A loop phenylalanine with several arginines nearby was the most distinctive residue of this site on Omega-protein from Gammaproteobacteria, the target of a 65-residue minibinder. All structures and effects on binding described here were computed, and none has been tested experimentally.

Target: MDPVQMPELICETVEDHYVLRDGASGMFLAASKFPRNRETRAPYIEELLPHKSEIDPKYNFLMEAPLEDDAGNKTLVRFSRKTKEQYVQTEIDKKATGWKAYHEGGKWVVTKPEKKKAVKKKSPVKKKAKKKVAKKAARKTSVP

Starting binder: DDFDMDEDEQKIFKELMKIIDEAEETRDKEKLQKALDEFKKKNKDLDNQQIIALIDLLEELIKKL

Computed backbone of the complex, before any changes:
């Protein structure tokens, strides 16, 4: 796929813009001034839509993916090295929400985490029983 | 937590940055390709998408030398 210029997508740390490229792991955004600017990120699905005519048709299935999760977070492209396939997920502050979708049999199939899977220090997975000899811990934690 | 590289990933990232630095400083295609191939082999199980994207970019850069 020829690189797709996306000047509307501005890099985060240097005055530069992104270019959509593909490689062994599917599509990604790369700084146009690489290697001087080495920023990269995953494209959001909505960012691909205005450039559909420039994107290799083999990626059209990604542009049919859901654009948002149930909470309104935007979906972005990811790659699984285990399955060798691209999928979409949502993130908040670069942290996965647990919502994912995969293209199976010509359609997108969504998977969601259990409600209590958010590991924001309230998960009971090990909330604080960790007490080795508390003396020095003085207190425990799961909740800082 | 998914937004940060752990210490092992940071070390791998810094190693890749050194290879990219060499690519900016020299046009020795064969030396750069060997360094990248060795890096890829050492890190074949890596699942950091930022590093994987940079590998793909560097591969293309070296091919154009």
């Amino acid at each position: 796929m020829d690189p797709v210029q996306m000047p509307e997508l501005i890099c985060e740390t240097v005055e530069d813009h992104y270019v959509l490229r593909d490689g062994a792991s599917g599509m990604f955004l790369a700084a146009s001034k690489f290697p001087r600017n080495r920023e990269t990120r995953a494209p959001y699905i909505e960012e691909l839509l205005p450039h559909k005519s420039e994107i290799d048709p083999k990626y059209n299935f990604l542009m049919e993916a859901p654009l948002e999760d149930d909470a309104g977070n935007k979906t972005l492209v990811r790659f699984s090295r285990k399955t060798k396939e691209q999928y979409v997920q949502t993130e908040i502050d670069k942290k996965a929400t647990g919502w994912k979708a995969y293209h199976e049999g010509g359609k997108w199939v969504v998977t969601k985490p259990e409600k209590k899977k958010a590991v924001k220090k309230k998960s009971p997975v090990k909330k604080k029983a960790k007490k080795k000899v508390a003396k020095k811990a003085a207190r425990k934690t799961s909740v800082p | 937590d998914d937004f940060d590289m752990d210490e092992d990933e940071q070390k791998i990232f810094k190693e890749l940055m050194k290879i990219i630095d060499e690519a900016e400083e020299t046009r020795d295609k064969e030396k750069l390709q060997k360094a990248l191939d060795e890096f890829k082999k050492k890190n074949k199980d890596l699942d950091n998408q930022q590093i994987i994207a940079l590998i793909d970019l560097l591969e293309e850069l070296i091919k154009k030398l």

That phenylalanine, target F34, lay against binder I20 in helix 1 and L54, L57 and L61 in helix 3. Binder D21 and E24 formed salt bridges with target R38. Each mutant was built on the reference, meaning the best design up to that point, and compared with it. Replacements always refer to the binder.

## Mutant 1

With D21E/L46A/I52K introduced, the predicted verdict for binding was impairment. In helix 1, E21 lost the salt bridge to target R38. Loop residue 46 gave up its backbone hydrogen bond to target R81, while K52 in helix 3 left that arginine, perhaps repelled by its charge.

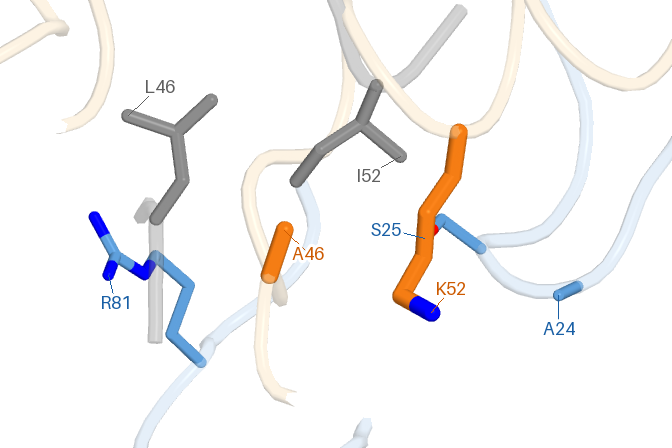
I52K and L46A near target A24, S25 and R81, with old side chains gray, new ones orange and target residues blue. Each close-up shows one of several predicted models, with close polar atoms joined by dashes; the description keeps to bonds found in a majority of the models.

## Mutant 2

F3H/L46G/L57F likely made a far looser binder. No reliable pose emerged, so the new contacts were unknown. L57 had fitted among target R21, F28, A30 and F34, where a rigid ring may have been too bulky, though either loop replacement could also have contributed.

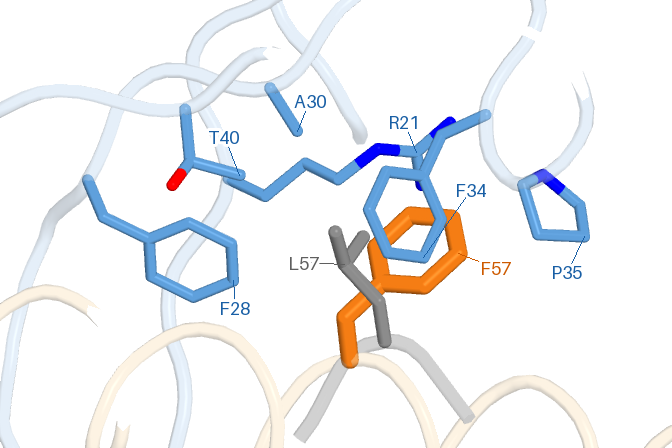
L57F with target R21, F28, A30 and F34.

## Mutant 3

Given F3L/L54D/D56H, the model expected diminished binding. L3 lost contact with target K94, and D54 only grazed target F34, R38 and T40, which the leucine had covered. H56 stayed against target G23 and F28, but its hydrogen bond moved from the backbone of A24 to that of D22. Lost nonpolar contact was one plausible cost.

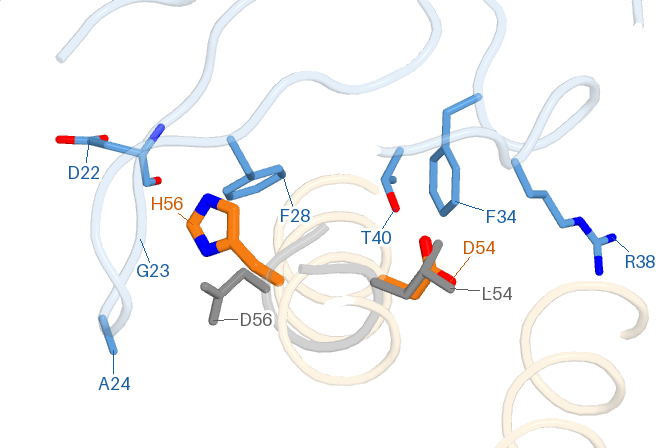
D56H and L54D with target D22, G23, A24, F28, F34, R38 and T40.

## Mutant 4

For D2N/F3Y/I52L, the computed verdict was improvement, and this became the reference. N2, like the aspartate, had no lasting target contact, and Y3 remained against target K94. L52 reached target S25 as well as R81, possibly a better fit, although binder M17 and L54 lost some packing.

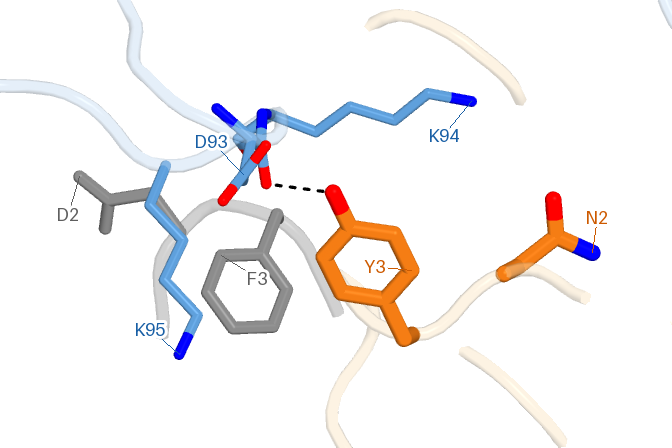
F3Y and D2N near target D93, K94 and K95, with the old binder laid onto the new pose.

## Mutant 5

Q49E/L54Q/L61Y likely left binding neither tighter nor looser, so the reference stood. In helix 3, E49 gained a salt bridge to target R78, and Y61 lay on target F34 and P35 as leucine had. Q54 exchanged packing on target R38 and T40 for a hydrogen bond to the R38 backbone. Gains and losses may have cancelled.

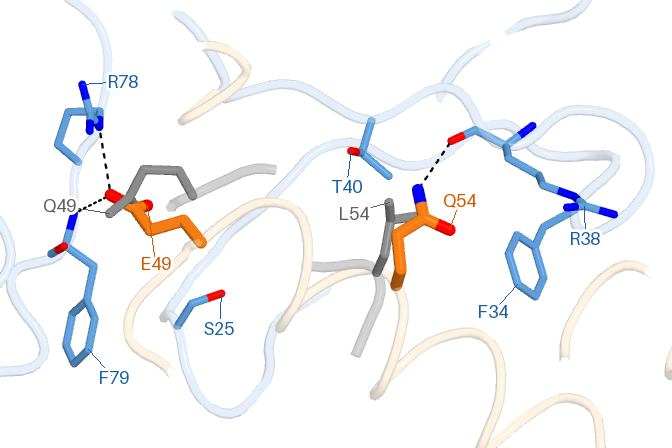
Q49E and L54Q with target R38, T40, R78 and F79.

## Mutant 6

Given I20V/Q49E/L54Q, the model expected essentially unaltered binding. The smaller V20 still reached target F34 and R38, and Q54 made the same exchange as before. This time E49 rested on target R78 without a salt bridge, suggesting that the pairing was not assured.

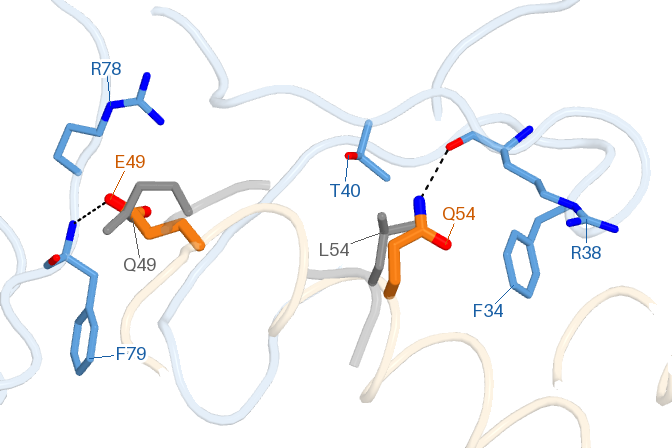
Q49E and L54Q with target F34, R38, T40, R78 and F79.

## Mutant 7

Introducing E24W/L46E/L54H brought a predicted impairment. W24 stayed on target P35 but could not replace the salt bridge to R38, a likely cost. E46 kept the backbone hydrogen bond to target R81, and H54 preserved its packing while adding a hydrogen bond to the target R38 backbone.

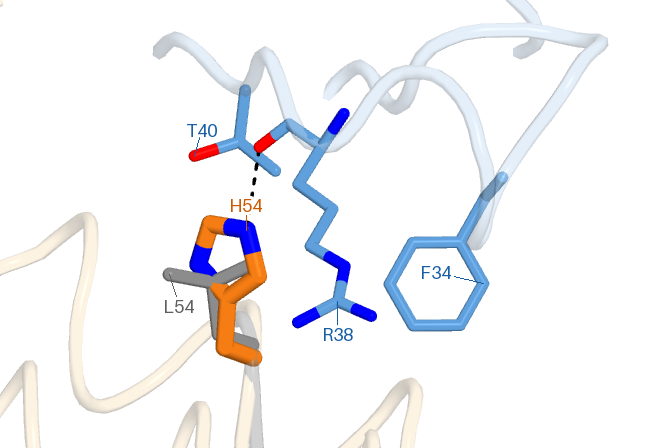
L54H with target F34, R38 and T40.

## Mutant 8

E24G/D47I/D56P likely loosened binding greatly, and the pose shifted. G24 lost hold of target P35 and R38. Loop residue I47 touched target R81 without the aspartate's hydrogen bond, and P56 lost hydrogen bonds to the backbone of target A24 and S25. Glycine and proline may also have destabilized their helices.

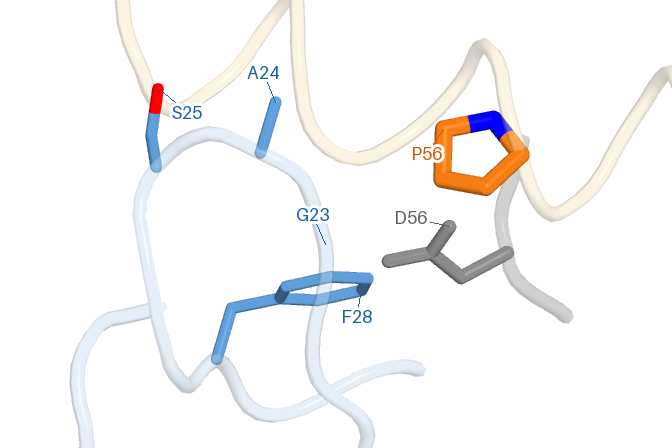
D56P with target G23, A24, S25 and F28.

## Mutant 9

Given I20M/D21E/D56E, the model expected greatly diminished binding. M20 retained its contacts, but E21 again failed to pair with target R38. E56 hydrogen-bonded to the backbone of target A24 but no longer S25. Both acids kept their charge, so side-chain length may have mattered.

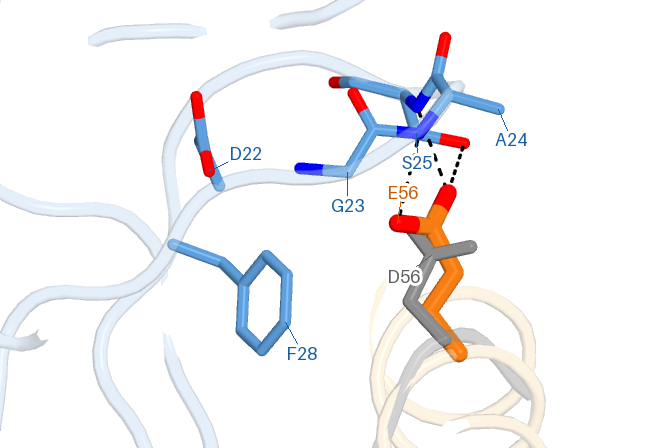
D56E with target G23, A24, S25 and F28.

## Mutant 10

With E22L/Q49E/L61Y, the predicted verdict was improvement, giving a new reference. E49 formed the salt bridge to target R78 and kept its hydrogen bond to the F79 backbone. Y61 covered target F34 and P35, and binder L58 also reached F34. Position 22 had no lasting target contact before or after. Mutant 5 shared two of these replacements, so adding L22, retaining L54, or both probably made the difference.

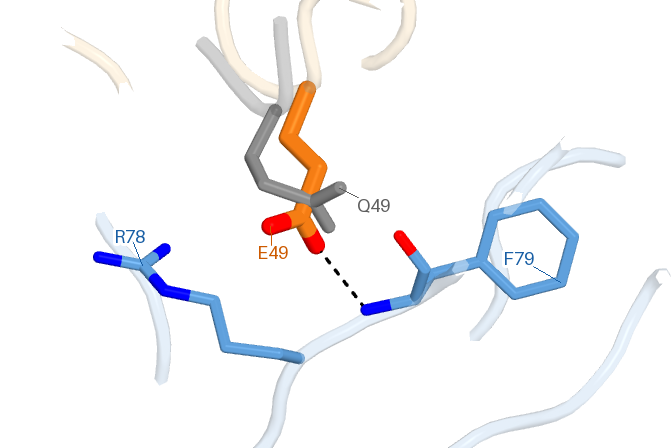
Q49E with target R78 and F79.

## Mutant 11

E24L/E49V/A53V likely made a looser binder. L24 added contact with target R36, and V53 in helix 3 with target T40. However, the salt bridges to target R38 from position 24 and to R78 from position 49 disappeared, as did the hydrogen bond to F79. The added packing apparently did not compensate.

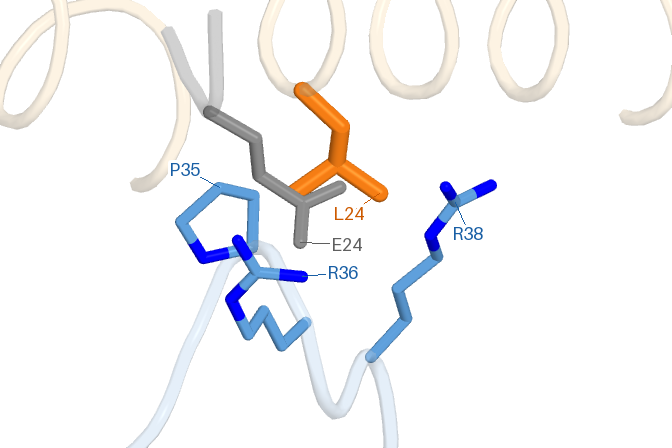
E24L with target P35, R36 and R38.

## Mutant 12

Given M17D/N43W/Q50V, the model expected much weaker binding. D17 in helix 1 kept a backbone hydrogen bond to target R38 and added a salt bridge. Positions 43 and 50 had little or no target contact either way. Although binder E49 lost packing on target F79, the contacts did not explain so large a drop.

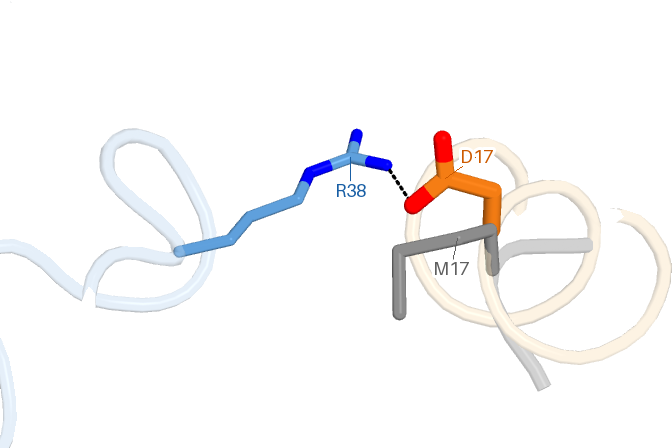
M17D with target R38.

## Mutant 13

For D1N/I20L/E24K, the computed verdict was severe impairment. K24 put a positive charge beside target R38 where a salt bridge had been, probably the main penalty. L20 also lost target P35, and N1 lost a faint contact with target K94 and K95.

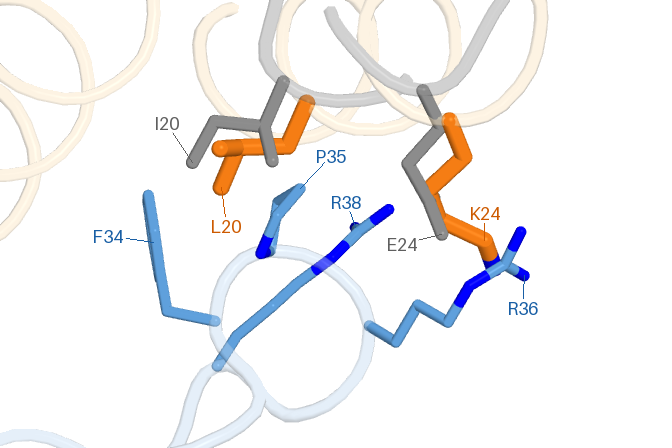
I20L and E24K with target F34, P35 and R38.

## Mutant 14

D21Y/E49Y/L57W likely made a far looser binder, and no dependable pose was found. The replacements removed acids that had paired with target R38 and R78, and put a large ring where leucine had fitted between target F28 and F34. Any of them could have been responsible.

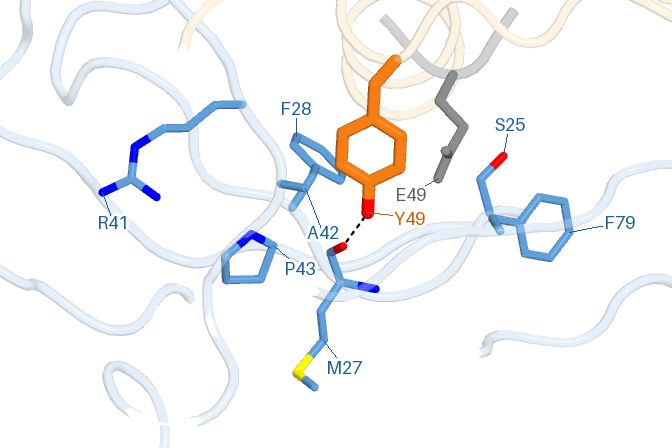
E49Y near target S25, F28 and F79.

## Mutant 15

Given I20V/L46V/E60D, the model expected improved binding, and this became the reference. D60 in helix 3 formed a salt bridge with target R21, which glutamate had only brushed. V20 kept target F34, P35 and R38, while V46 lost the backbone hydrogen bond to target R81. The pose shifted, pairing binder E9 with R81 and bringing binder A23 onto target P35. The two new salt bridges plausibly outweighed the losses.

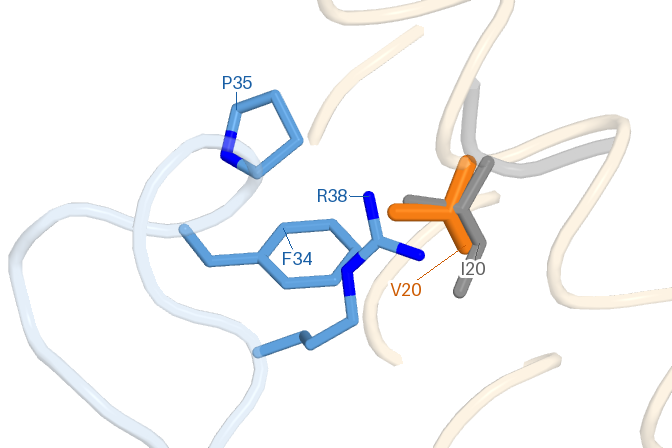
I20V with target F34, P35 and R38.

## Mutant 16

With N48H/Q50Y/L54Q introduced, the predicted verdict was little change, and the reference was kept. Loop residue H48 settled against target R81, while Y50, like the glutamine, hardly reached target T40. Q54 again traded packing for a hydrogen bond to the target R38 backbone. Even a new salt bridge from binder D47 to target K84 brought no clear gain.

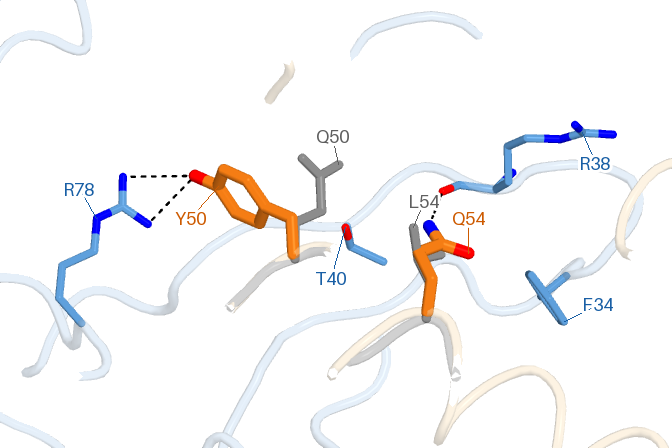
L54Q and Q50Y with target F34, R38, T40 and R78.

## Mutant 17

D1A/E49A/Q50T likely loosened binding greatly. Positions 1 and 50 contributed almost no contact before or after, whereas A49 lost the salt bridge to target R78 and both packing and hydrogen bonding with F79. The pose shifted and binder E9 parted from target R81, suggesting that E49 had served as an anchor.

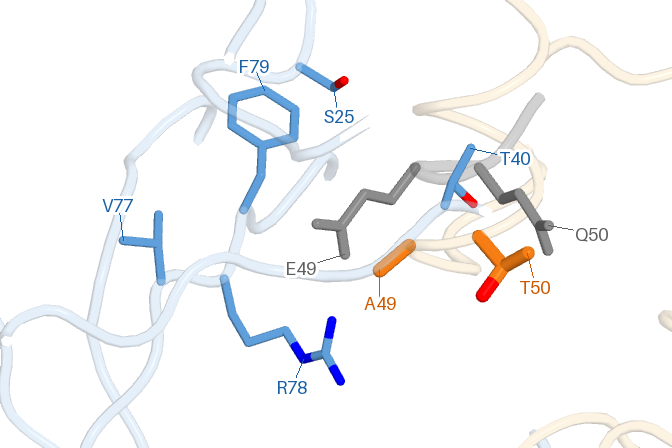
E49A and Q50T with target T40, R78 and F79.

## What the predictions favored

The best design overall was mutant 15, which combined D2N/F3Y/I52L, E22L/Q49E/L61Y and I20V/L46V/E60D. It had a confidently modeled interface and was predicted to bind far better than the starting design.

Final binder: DNYDMDEDEQKIFKELMKIVDLAEETRDKEKLQKALDEFKKKNKDVDNEQILALIDLLEDYIKKL

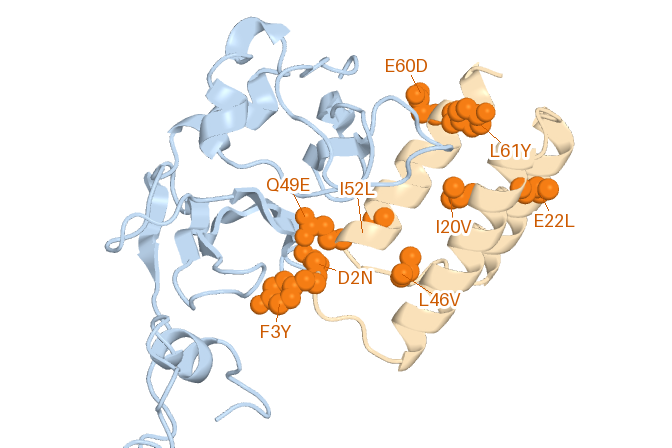
The final complex, with the target pale blue, the binder pale orange and side chains differing from the start as orange spheres.

Because replacements came in threes, preferences at single positions remained inferences. The predictions favored a nonpolar center over target F28, F34 and P35, supplied by binder V20, A53, L57, L58 and Y61. Around it they favored acids facing the target's arginines: D21 and E24 for R38, E49 for R78, D60 for R21, and E9 and D47 for R81. Aspartate appeared to suit position 21 better than glutamate, as it did position 56, which hydrogen-bonded to the backbone of target A24. Position 54 tolerated glutamine, though leucine was retained.

The predictions argued against aromatic rings at binder position 57, removal of the acids at 21, 24 or 49, a positive charge facing target R38, and glycine or proline in the contacting helices.